A nanobody against a DUF3577 domain-containing protein

The surface covered by this nanobody, on a DUF3577 domain-containing protein, was made of strands, neighboring loops and the end of a helix. It presented aromatic rings among asparagines and positively charged side chains.

Target sequence: MTNLTNNTVTKQFFDLHTTGIGYLNRIREVKVKNGKPYLSCTIAALRGNCQNAEYTYINCNVTGEKAKSLVEKCIEANKANKKILISFCVGDIYAETFTYSTGVKKGNVGINLKARLLKISSIKIDGELKYSDKIEHLENQSEPQHDEELSNVA

Starting nanobody sequence: QVQLQESGGGSVQAGGSLTLSCAASGYVNNILEMGWFRQAPGKENEGVAAIDVIGGSTTYADSVKGRFTISRDNAKDTVYLRMNSLKPEDTAIYYCASYDTYDGETYEYDYWGQGTQVTVSS

Structure prediction before any mutation:
Amino acid sequence: MTNLTNNTVTKQFFDLHTTGIGYLNRIREVKVKNGKPYLSCTIAALRGNCQNAEYTYINCNVTGEKAKSLVEKCIEANKANKKILISFCVGDIYAETFTYSTGVKKGNVGINLKARLLKISSIKIDGELKYSDKIEHLENQSEPQHDEELSNVA
Amino acid sequence: QVQLQESGGGSVQAGGSLTLSCAASGYVNNILEMGWFRQAPGKENEGVAAIDVIGGSTTYADSVKGRFTISRDNAKDTVYLRMNSLKPEDTAIYYCASYDTYDGETYEYDYWGQGTQVTVSS
């Protein structure tokens, strides 16, 4: 019983995690008929060469409790068209297909990548650092200058 | 909310060229794709061209492939439709449209401009 909670409990769930850096977009609260509303967003994840970056779009339900709080604080910056760059960890990435209903792609099958947003470890808004879990862990939000916009968002 | 404003429509002779513009404003960071549609008198609205805003990938209707080019200004939230070798059949109201994600059960464009008339006379 000694190390079972440490080792066995953590190993009874699969760790399909994906980490990266990307732009946080399309923050929405989705209302459900028979439950709490949930928070959704899209991450434009950066891939490839930094000088000619490409994007992988990941549509996320925000499931981590800290991540929910951080994403909610970004809503006004998103509405103001600010660039919100995050370091993220998503879980359980999978693909769904859909059929385009209009436009030049009508009838074609598209792919929608989905995941659960588990953790945000940093946030930059228009290039300015607004959150870092290293600094918060160390100092409990006592950062003076570059956390002000995140405070205002909250 | 995204607002779309088209410009560049007008009248030309068959074989001529026009370039349409569509400027996006409002919550433009959420836009994933922009496209052009057209509606000729008595016909249904049809897709003409689309461009992925971040990746730049383009798609065209078969009826315009090789004649029309969709492009985006990297520094602006503006897309263009360069229309060459115009035919009377290209006469229509042209609409710019955008959408900001692939979620939900239907994948339709969320925002539309008011349209700009293109008339091609023989």

All structures and outcomes described here were computed, and none was measured in a laboratory. Residues are numbered sequentially along each chain, not by an antibody scheme.

At the start, the binder's first recognition loop, CDR1, lay against target Arg26, Tyr57, Lys79 and Asn81. CDR2 met target Tyr55, Tyr57 and Lys105, while CDR3 reached from target Arg26 and Arg28 to Phe98 and Ser101.

The first variant carried N29D in CDR1, and predicted affinity was lost as a result. Binder Asn29 had rested against target Asn81 and hydrogen-bonded to the backbone of Asn81 and Lys82. Aspartate has nearly the same shape, but its side chain cannot donate a hydrogen bond, which may have been the cost. The variant could not be placed reliably, so its contacts were unknown.

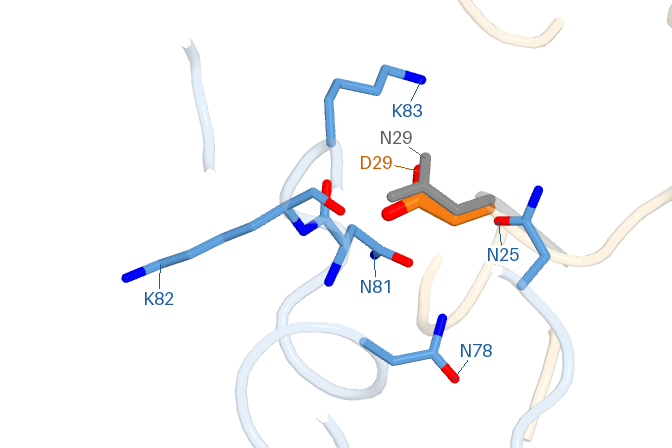
N29D is overlaid on the earlier pose near target Asn81 and Lys82, with the old side chain gray, the new one orange and target residues blue. Dashes in these pictures mark polar contacts in a single prediction; only those that persist from model to model count as bonds in the text.

The binder with I54F in CDR2 and Y107K in CDR3 was expected to bind more avidly than the starting design. Binder Phe54 kept the isoleucine's contacts with target Tyr55 and Tyr57 and also reached Ala44, plausibly because a ring covered this aromatic patch more fully. Binder Lys107 still lay against target Phe98 and added a hydrogen bond between its backbone and that of Ser101, while binder Glu105 paired similarly with target Thr99. Neither change could be credited alone, and both were carried forward.

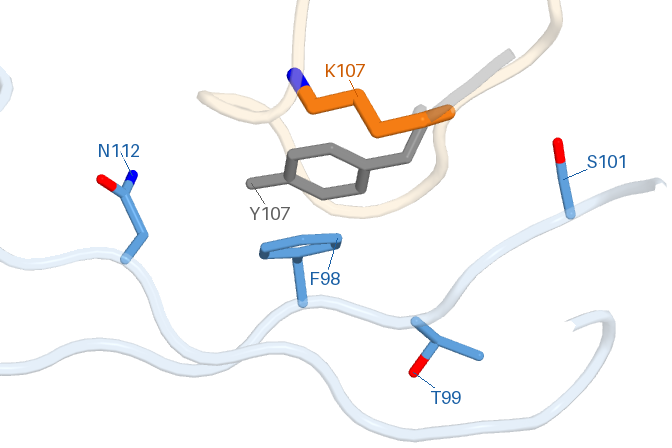
Y107K is shown with target Phe98, Thr99 and Ser101.

For D100Y with K107V, both in CDR3, the computed effect on binding was unfavorable. The new tyrosine touched target Arg26 and Thr42 but lacked the aspartate's charge and backbone hydrogen bond to Arg26. Binder Val107 left target Phe98 and only grazed Ser101, and binder Asn29 lost its hydrogen bonds to target Asn81. Contacts gained elsewhere apparently did not make up the difference.

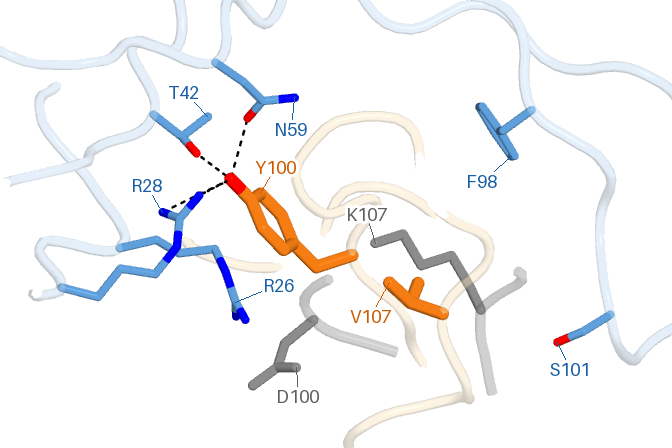
K107V and D100Y are shown with target Arg26, Thr42, Phe98 and Ser101.

The next variant combined N29Y with E105W, and its predicted binding was far weaker than that of the best design so far. No dependable pose emerged. Bulky rings might have disturbed binder Asn29's bonds to the target backbone, binder Glu105's pairing with target Thr99, or both.

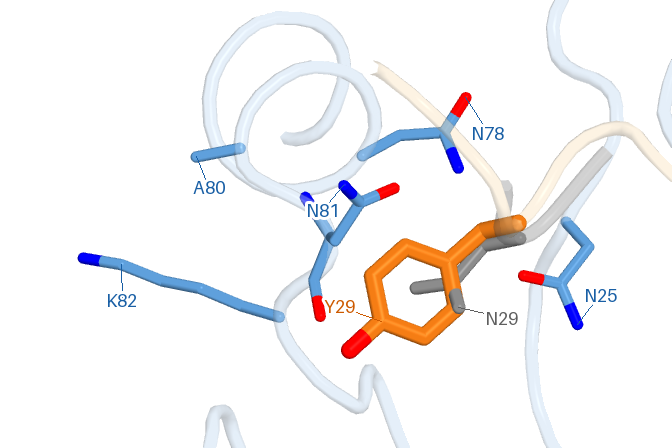
N29Y is overlaid on the earlier pose near target Asn78, Asn81 and Lys82.

With V28G and K107W present, the binder's hold was predicted to loosen. Binder Val28 had nestled against target Asn81, and binder Lys107 had run alongside target Phe98 and Ser101. Glycine removes a side chain and frees the backbone, while tryptophan demands room, but the pose was too uncertain to show whether either mattered.

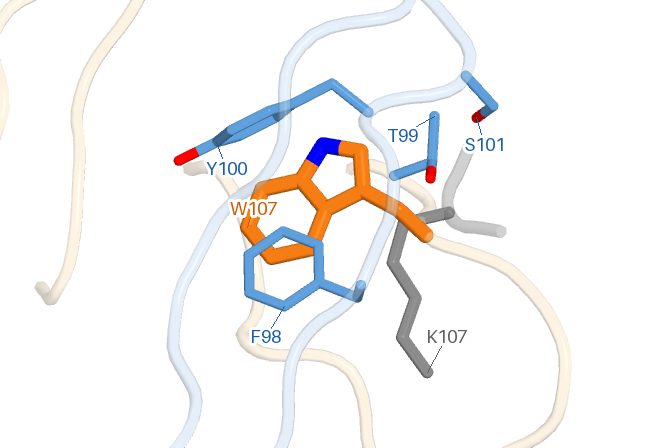
K107W is shown with target Phe98, Thr99, Tyr100 and Ser101.

As a result of F54R, modelled affinity was neither gained nor lost. Binder Arg54 kept contact with target Tyr57 but not Ala44 or Tyr55, and binder Asp52 lost its salt bridge to target Lys105. Arginine can lie favorably against an aromatic ring, which perhaps offset these losses. The binder kept Phe54.

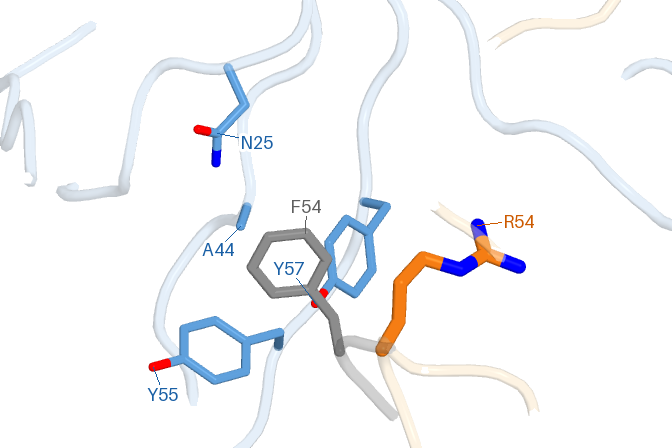
F54R is shown with target Ala44, Tyr55 and Tyr57.

The binder with N30D in CDR1 was expected to bind more avidly than the best design so far. Like the asparagine, binder Asp30 leaned on target Arg26 and hydrogen-bonded to its backbone and to target Asn78. Some polar contacts disappeared elsewhere, so contacts alone did not explain the gain. A negative charge near target Arg26 and Arg28 was a plausible cause, and the change was carried forward.

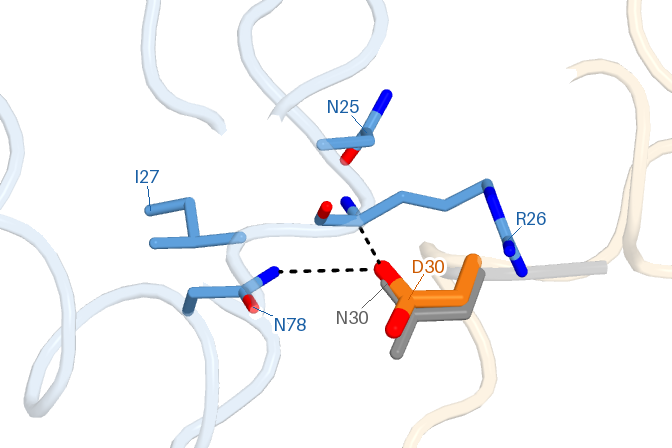
N30D is shown with target Asn25, Arg26 and Asn78.

The computed effect of F54D with D103Y was strongly unfavorable. Binder Asp54 only brushed target Arg47 and Tyr55, giving up the phenylalanine's packing. Binder Tyr103 exchanged a salt bridge with target Arg28 for a backbone hydrogen bond to Asn59. The whole binder shifted, and CDR1 lost contacts with target Lys79 and Asn81, suggesting that one or both of the replaced residues had helped to orient it.

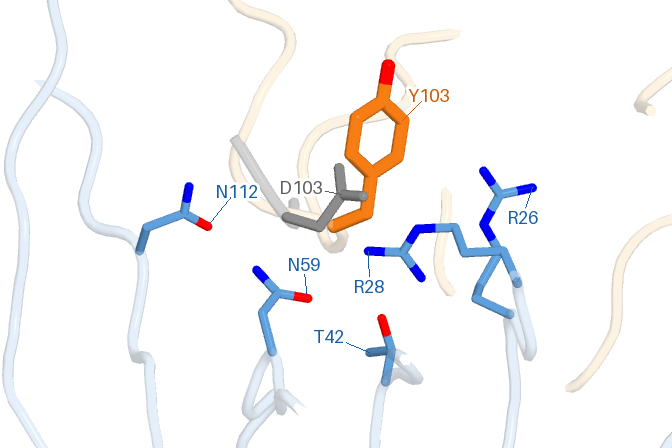
D103Y is shown with target Arg26, Arg28, Asn59 and Asn112.

In the variant with D30S and E33R, both in CDR1, predicted binding was far weaker than that of the best design so far. Binder Asp30 had sat against target Arg26, and binder Glu33 had formed a salt bridge with target Lys105. No reliable pose was found, but removing both acids and adding a positive charge probably suited this basic surface poorly.

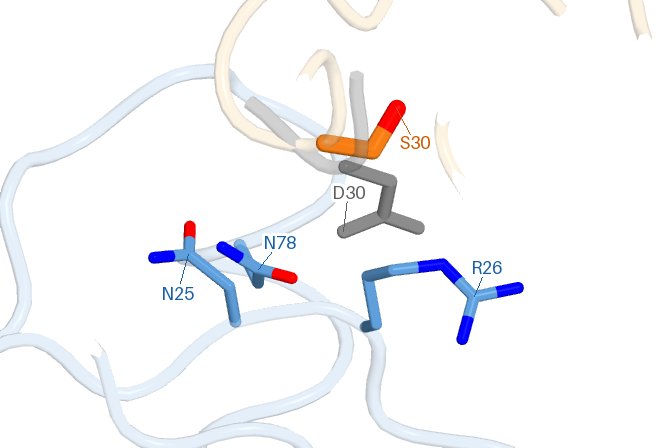
D30S is shown with target Asn25, Arg26 and Asn78.

Given D30E and D100W, the binder's hold was expected to loosen. Binder Glu30 kept the charge but touched target Asn25 instead of bonding to Arg26 and Asn78. Binder Trp100 spread over target Asn25, Arg26 and Tyr57 at the price of a salt bridge to Arg26. CDR1 also lost hydrogen bonds to target Asn81, so the larger side chains may have displaced that loop.

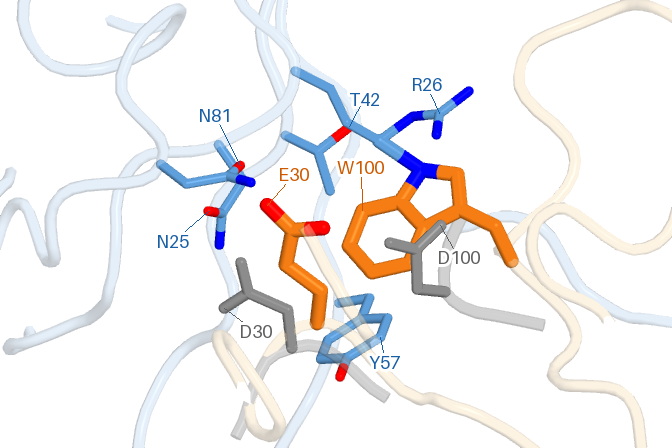
D30E and D100W are shown near target Asn25, Arg26 and Tyr57, with the old binder overlaid on the new pose.

With D30W and F54P, a great deal of predicted affinity was lost. The variant had no trustworthy placement, leaving only the former contacts as a guide. Tryptophan replaced the small acid beside target Arg26, and proline, which constrains the backbone, replaced the ring against target Tyr55 and Tyr57. Either could have been responsible.

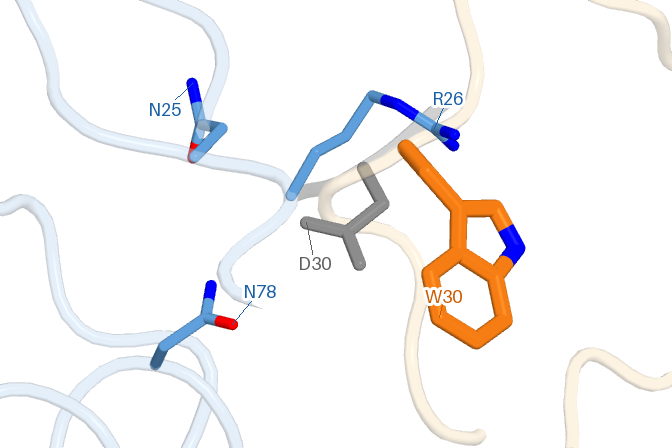
D30W is overlaid on the earlier pose near target Asn25, Arg26 and Asn78.

The binder with Y102R in CDR3 was expected to bind about as avidly as the best design so far. Binder Arg102 stayed against target Tyr57 but lost backbone hydrogen bonds to Asn59 and Asn112, while binder Asn29 regained its backbone bond to target Asn81. These effects may have balanced, and the change was not kept.

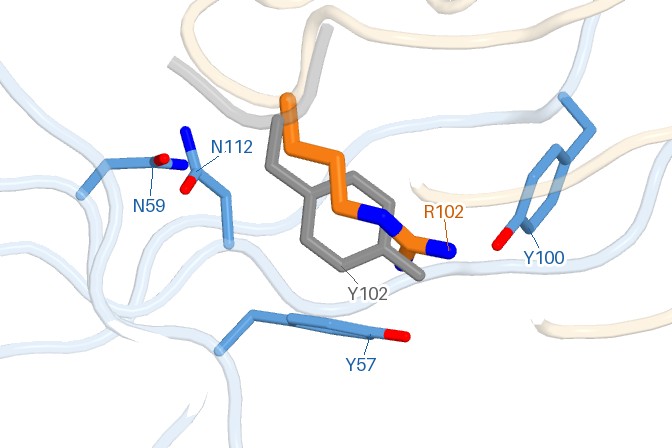
Y102R is shown with target Tyr57, Asn59 and Asn112.

For D52Y in CDR2, the modelled effect was unfavorable. Binder Asp52 had hydrogen-bonded to target Tyr57, whereas the tyrosine bonded to target Tyr100. The aspartate had also paired with target Lys105 in some earlier structures, so its charge, its small size or both probably fitted this site better.

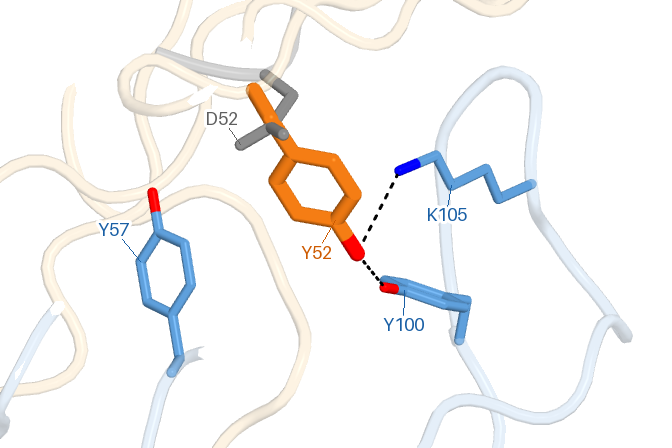
D52Y is shown with target Tyr57, Tyr100 and Lys105.

The variant with Y27R and N29R had predicted binding on par with the best design so far. Binder Arg27 only skimmed target Lys79, where the tyrosine had packed. Binder Arg29 hydrogen-bonded to target Asn81 but came close to the like charge of Lys83, and CDR3 gained backbone bonds to target Thr99. Arginine's flexible, hydrogen-donating side chain may have stood in for asparagine. Neither change was retained.

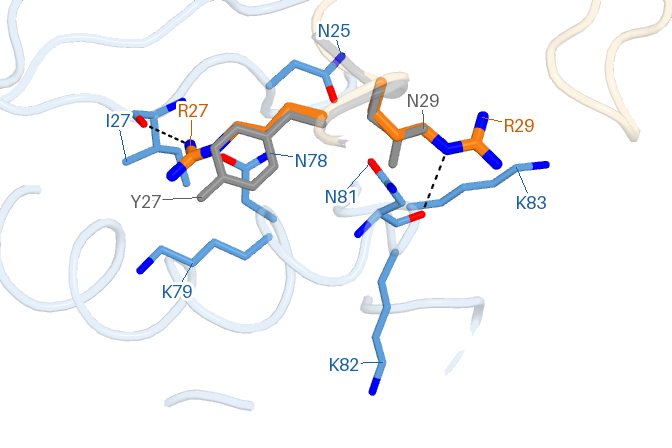
N29R and Y27R are shown with target Lys79, Asn81 and Lys83.

With Y102N and K107R present, the binder's hold was predicted to stay much the same. Binder Asn102 touched target Arg26 in place of Tyr57, Asn59 and Asn112. Binder Arg107 preserved the backbone bonds to target Ser101 and lay on Phe98, as befits a conservative replacement, and binder Asp52 recovered its salt bridge to target Lys105. These changes were also set aside.

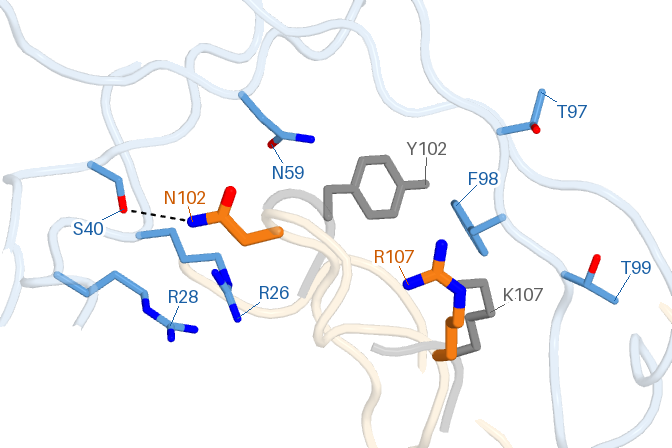
K107R and Y102N are shown with target Arg26, Asn59, Phe98 and Thr99.

As a result of F54R with D103E, a great deal of predicted affinity was gained. Binder Arg54 now covered target Tyr23 as well as Ala44, Tyr55 and Tyr57, and hydrogen-bonded to Asn25. Binder Glu103 traded the aspartate's salt bridge to target Arg28 for one to Lys114 and hydrogen-bonded to Asn59 and Asn112, despite the nearby negative charge of target Glu96. F54R alone had been neutral in an earlier design, so the gain probably depended on the longer acid or on the combination. Both changes were kept.

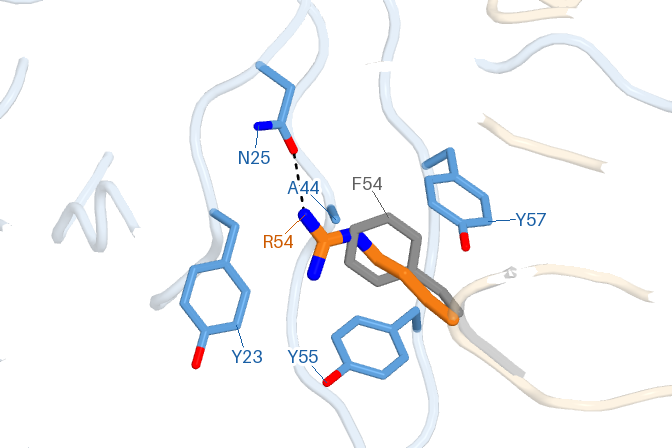
F54R is shown with target Tyr23, Asn25, Ala44, Tyr55 and Tyr57.

This last variant was the best overall. It differed from the start by N30D, I54R, D103E and Y107K, and was predicted to bind far better, with a confidently modelled interface.

Final nanobody sequence: QVQLQESGGGSVQAGGSLTLSCAASGYVNDILEMGWFRQAPGKENEGVAAIDVRGGSTTYADSVKGRFTISRDNAKDTVYLRMNSLKPEDTAIYYCASYDTYEGETKEYDYWGQGTQVTVSS

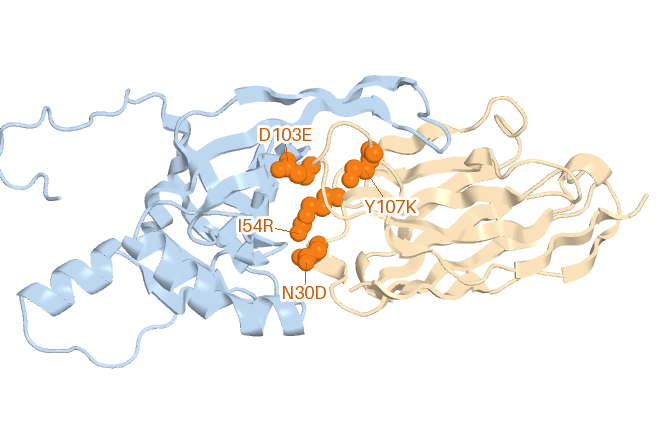
The final complex is shown with the target pale blue, the binder pale orange and the side chains that differ from the start as orange spheres.

Taken together, the predictions favored a binder that met this target's positive charges with well-placed acids: Asp30 and Asp100 for target Arg26 and Arg28, Glu33 for target Lys105, and Glu103 for target Lys114. They favored aspartate over tyrosine at binder position 52, and a large side chain at 54 to cover the target's tyrosines, either phenylalanine or, in company with Glu103, arginine. Hydrogen bonds involving backbone secured the edges, with binder Val28 and a donor such as Asn29 at target Asn81, and a long lysine or arginine at binder position 107 beside target Phe98 and Ser101. Binder position 102 was comparatively tolerant. The predictions disfavored aspartate at binder position 29 and, although the evidence came from paired changes, the replacement of interface acids with bulky rings or a positive charge, aspartate or proline at 54, and valine or tryptophan at 107.